Q: What is the target, and where does the binder sit?

A: It is a nucleotidyltransferase domain-containing protein from a Chloroflexaceae bacterium. The binder, a nanobody, is modelled against a largely helical patch bordered by loops.

Q: Here is the target sequence: MMVQVQYNFEYILAQNKALRPPLQEQRRARRARYDEARQLARDGAALLKAQFGIERVLLVGSLLHFEQFRLNSNINLAVWGLNSRDYVRAAHALQRFGSDILFDLGMMEQADPYLQMALEIEGLEL

And here is the starting nanobody: QVQLVESGGGLVQAGGSLRLSCAASRSDVSFSAMGWYRQAPGKQRELVADIFSSGRTNYADSVKGRFTIARDNAKNTAYLQMNSLKPEDTAVYYCNAVIEPPSSRALWGQGTQVTVSS

How should I read the outcomes?

A: All structures and effects on binding described here are computed predictions, not laboratory measurements. Residues are numbered sequentially along each chain, not by an antibody scheme, and mutations are always in the binder.

Q: What happens with F52L+Y59D?

A: Both sit in CDR2. F52 rests against target D43, A46, L47 and F97, while the backbone of Y59 hydrogen-bonds to target R96. The variant ranks far worse than the start and has no reliable placement. Leucine may cover too little of the patch, though the added aspartate could also be responsible.

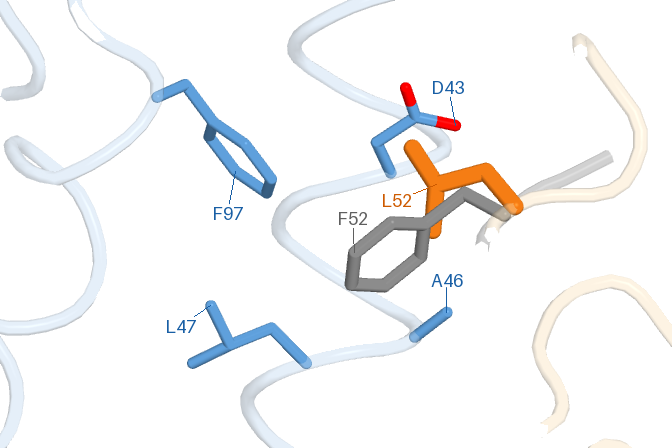
F52L overlaid on the earlier pose, with the old side chain gray, the new one orange, and target D43, A46, L47 and F97 blue. Only one of the repeated predictions is pictured each time, with dashes for its possible hydrogen bonds; the discussion ignores those that don't recur across predictions.

Q: And F52H+S54F?

A: Alongside F52, this changes CDR2's S54, which lies against target Q39 and hydrogen-bonds to target D43. The pair is predicted to weaken binding greatly. No dependable complex emerges, perhaps because histidine is more polar than the ring it replaces and phenylalanine lacks serine's hydroxyl.

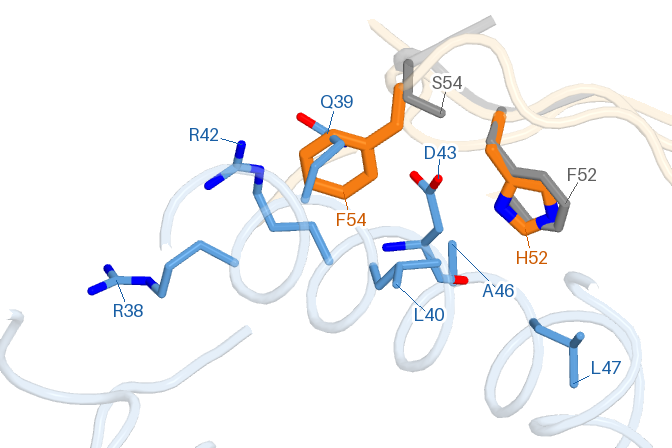
F52H+S54F overlaid on the earlier pose, near target Q39, D43, A46 and L47.

Q: How about F52N+S54Y?

A: The same residues change, with their contacts around target D43. This ranks far below the start, which stays the best design so far. The binding position is uncertain. Asparagine plausibly offers too little nonpolar surface, and tyrosine may crowd the space serine occupied.

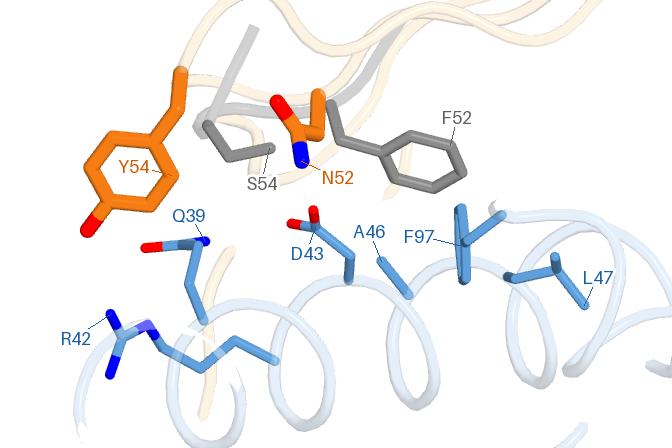
F52N+S54Y on the earlier pose, with target Q39, D43, L47 and F97.

Q: What does A33Y+P101Y do?

A: A33 in CDR1 only grazes target A46, and P101 in CDR3 leans on target L126. The variant is expected to help greatly and becomes the best design so far. Y33 lies against target A50 and hydrogen-bonds to target Q51, while Y101 just brushes target K49 and L126. Binder R56 gains a hydrogen bond to the backbone of target F97. Binder Y37 and Y59 lose their contacts, but an unfavorable approach between binder K64 and target R96 also disappears. Y33 probably fills unused space, although neither mutation is isolated.

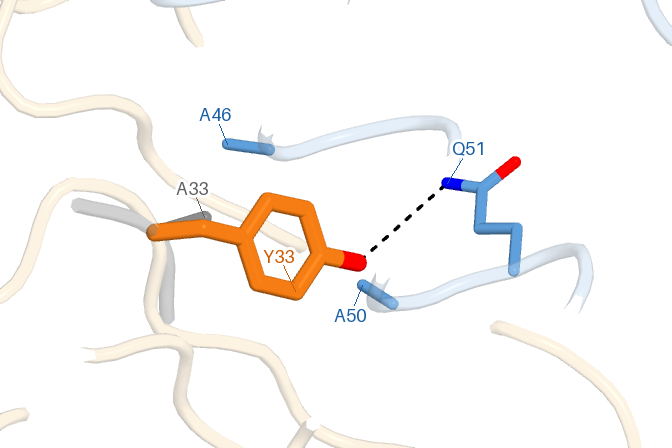
A33Y beside target A46, A50 and Q51.

Q: What about S53D+R56P?

A: In CDR2, S53 lightly touches target Q39 and D43, while R56 lies against target F97 and bonds to its backbone. Predicted binding is much weaker than for the best design so far, and no clear pose forms. Aspartate may repel target D43, and proline may distort the loop while removing arginine's contacts.

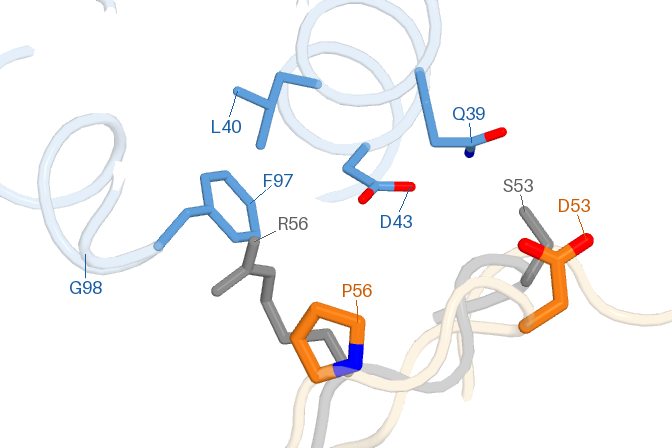
S53D+R56P near target Q39, L40, D43 and F97.

Q: How does F52Y+N96D fare?

A: F52 covers target D43, A46, L47 and F97, and CDR3's N96 skims target A50. The variant ranks worse and is dropped. Y52 keeps the same partners, whereas D96 has no stable contact. The contacts explain little here, though burying a hydroxyl or a charge could be costly.

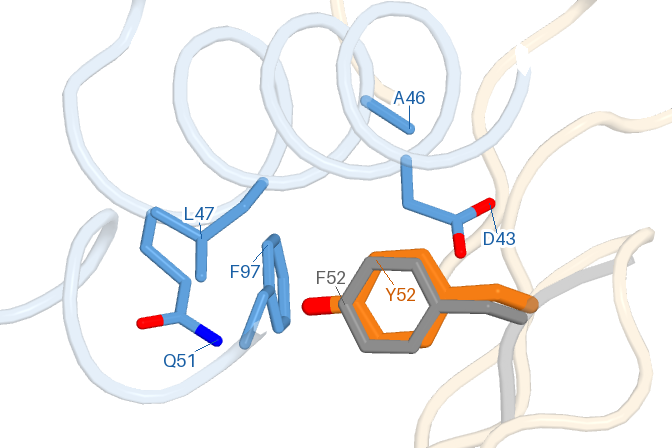
F52Y among target D43, A46, L47, Q51 and F97.

Q: And F52R+S54F?

A: This replaces the ring against target L47 and F97 and the serine bonded to target D43. It is expected to hurt badly. The binder cannot be placed with confidence, possibly because arginine brings charge to a mostly nonpolar patch while phenylalanine adds bulk nearby.

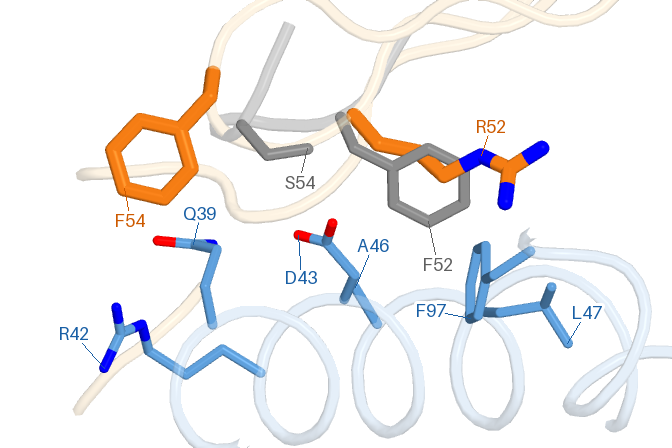
F52R+S54F overlaid on the earlier pose, beside target Q39, D43, L47 and F97.

Q: What comes of S32G+R105G?

A: S32 in CDR1 grazes target A46, and R105 in CDR3 lies against target E55 in a salt bridge. The variant ranks better, so both glycines are carried forward. G32 still grazes A46, and G105 only brushes target K49, I54 and E55. Elsewhere, binder S53 gains a hydrogen bond to target Q39, binder V98 reaches target A46, and binder E100 forms a salt bridge with target R42. Y33 loses its bond to target Q51. The glycines may let the loops settle in a way that outweighs the lost contacts.

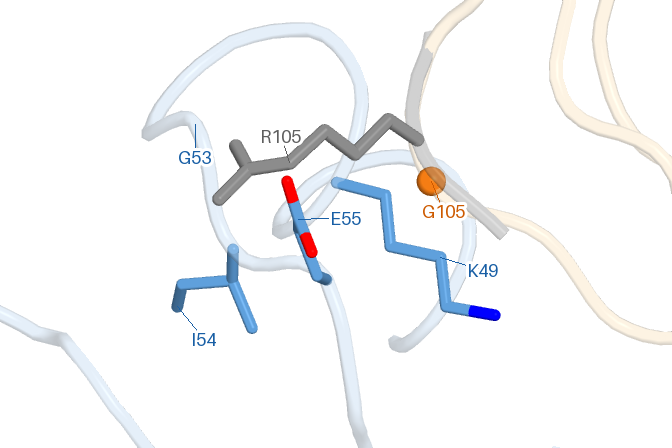
R105G with target K49, G53, I54 and E55.

Q: What about F52L+S103R?

A: F52 occupies its patch around target L47, while CDR3's S103 hydrogen-bonds to target K49 and the backbone of target L126. The pair is predicted to weaken binding sharply, leaving no trustworthy pose. Leucine has now fared poorly with different partners, which suggests the ring matters, though arginine could also be repelled by K49.

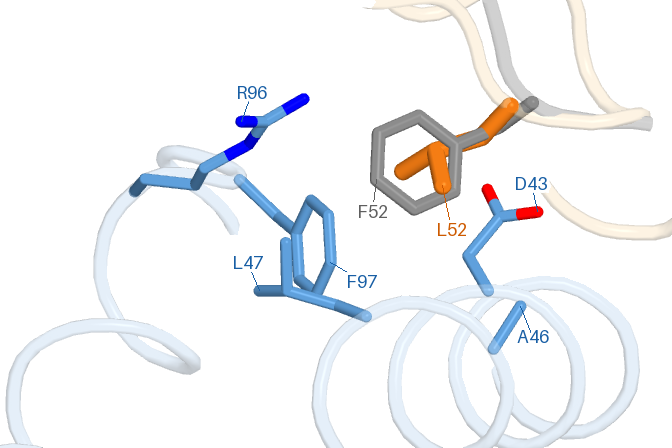
F52L near target D43, A46, L47, R96 and F97.

Q: And F52R+A106Q?

A: Besides F52 on that same patch, this changes CDR3's A106, which scarcely reaches target K49 and A50. It ranks far worse. There is no reliable complex to inspect, but a charge at position 52 is again a likely cause, and glutamine's share is unknown.

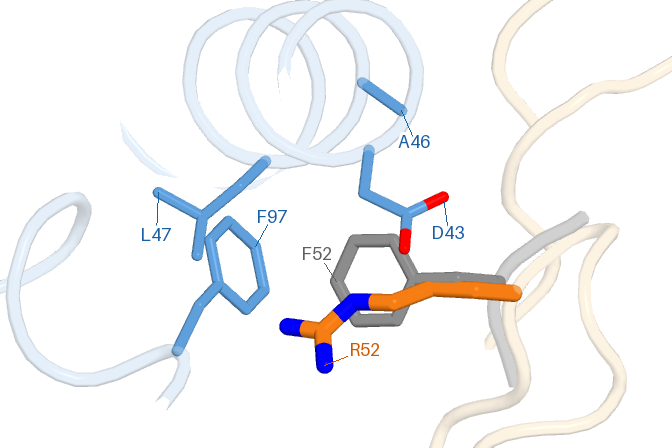
F52R on the earlier pose, with target D43, A46, L47 and F97.

Q: How does F52P+R56V compare?

A: Both original residues touch target F97. In the best design so far, binder R56 also bonds to that residue's backbone and forms a salt bridge with target D43. A large loss of binding is predicted, with no settled pose. The shorter side chains probably give up these contacts, and proline may strain CDR2.

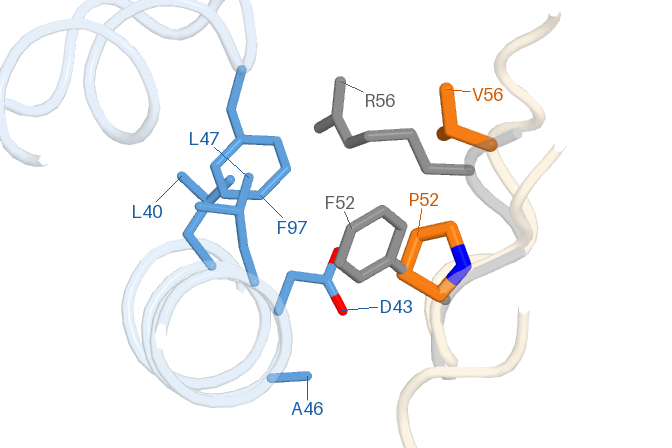
F52P+R56V overlaid on the earlier pose, near target L40, D43, L47 and F97.

Q: What does V98T+S103M do?

A: V98 in CDR3 nestles against target A46, K49 and A50, and S103 bonds to target K49 and L126. This variant is expected to hurt greatly, and its placement is unclear. Threonine may put a hydroxyl into a nonpolar contact, while methionine cannot replace serine's hydrogen bonds. Either could account for the loss.

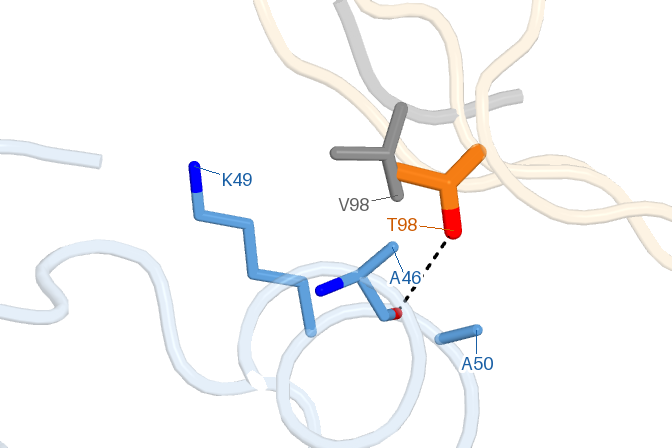
V98T beside target A46, K49 and A50.

Q: What about N58Y+P102T?

A: Neither N58 in CDR2 nor P102 in CDR3 touches the target consistently. The pair is predicted to strengthen binding and joins the best design so far. Y58 makes no stable contact either, but the backbones of binder T102 and I99 now hydrogen-bond to target K49. Binder Y101 bonds to target R42 and rests on target L126. In exchange, binder S103 loses its bonds to K49 and L126, and binder S104 its backbone bond to K49. Removing proline may let CDR3 rearrange, though a contribution from Y58 cannot be excluded.

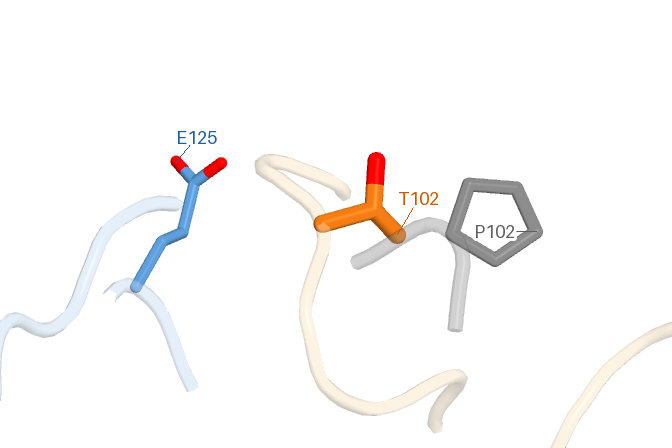
P102T near target E125, with the old binder overlaid on the new pose.

Q: And G32S+S54N?

A: G32 grazes target A46. S54 touches target Q39 and bonds to target D43 through both backbone and side chain. The variant ranks worse. S32 stays marginal, N54 hardly reaches D43, binder F52 slips off target A46 and L47, and binder S53 loses its bond to Q39. New contacts from binder Y37 and D50 around target A50 and Q51 apparently do not compensate. The larger asparagine may displace CDR2, but restoring S32 could matter too.

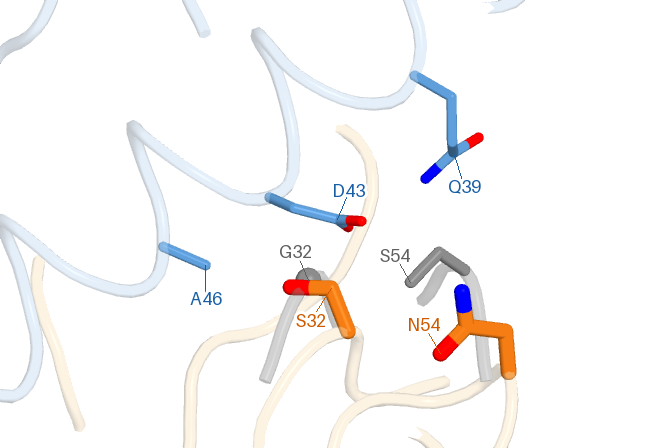
G32S+S54N with target Q39, D43 and A46.

Q: How does S54I+E100D fare?

A: S54 bonds to target D43, and CDR3's E100 pairs with target R42. These mutations are expected to hurt. D100 keeps the salt bridge, while I54 touches target Q39 without bonding to D43. Binder F52 and S53 lose the same contacts as in the previous variant, although binder Y33, Y58 and N96 gain others. That repetition points toward losing serine as the likelier cause.

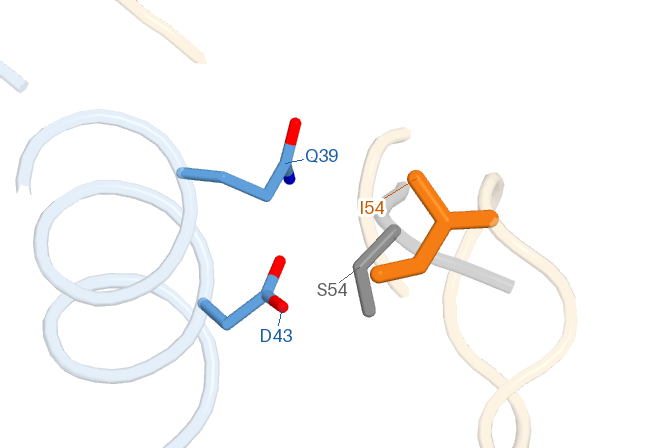
S54I beside target Q39 and D43.

Q: What happens with S53N+Y101S?

A: S53 hydrogen-bonds to target Q39, while Y101 bonds to target R42 and lies against both it and target L126. Predicted binding weakens, so the variant is not kept. N53 has no lasting contact, and S101 only brushes L126. Binder S54 and I99 lose their backbone hydrogen bonds, and binder S103 leaves target R56, despite gains at binder Y33, D50 and R56. Serine probably lacks tyrosine's reach, and asparagine may fit CDR2 less well.

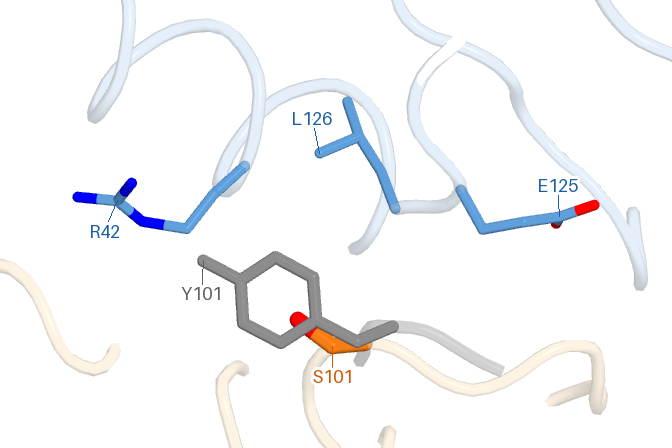
Y101S near target R42, E125 and L126.

Q: Which design is best overall?

A: The one carrying S32G+A33Y+N58Y+P101Y+P102T+R105G. It ranks far better than the start, and its interface is predicted with confidence.

Its sequence is: QVQLVESGGGLVQAGGSLRLSCAASRSDVSFGYMGWYRQAPGKQRELVADIFSSGRTYYADSVKGRFTIARDNAKNTAYLQMNSLKPEDTAVYYCNAVIEYTSSGALWGQGTQVTVSS

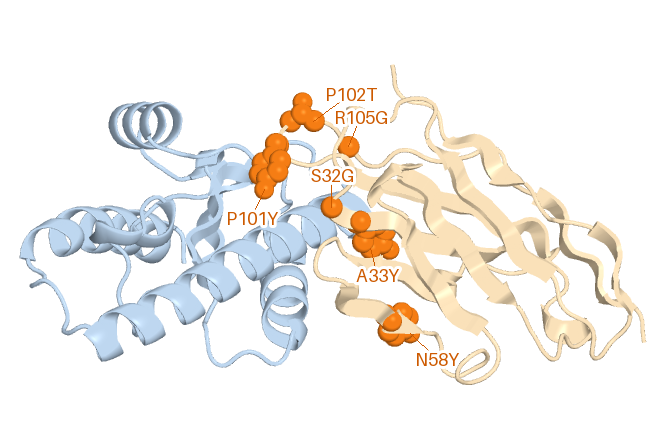
The final complex, with the target pale blue, the binder pale orange and side chains that differ from the start as orange spheres.

Q: What does this target want from a binder?

A: In CDR2, the predictions favor a nonpolar aromatic ring, F52, against target D43, A46, L47 and F97. Beside it they favor small hydroxyl side chains, S53 and S54, for target Q39 and D43, and the long binder R56 reaching F97. Binder Y33 and V98 add aromatic and nonpolar cover around target A50.

In CDR3, they favor an acid at position 100 and a tyrosine at 101 facing target R42, with the ring also on target L126. The loop's backbone matters too, bonding to target K49 through I99 and T102 and to target E55 through S104, while binder S103 meets target R56 and E125. Glycines at 32 and 105 and threonine at 102 may allow this fit.

The predictions argue against replacing F52, enlarging S53 or S54, putting proline in CDR2, making V98 polar or shrinking Y101. Because the mutations come in pairs, each of these single-position preferences remains an inference.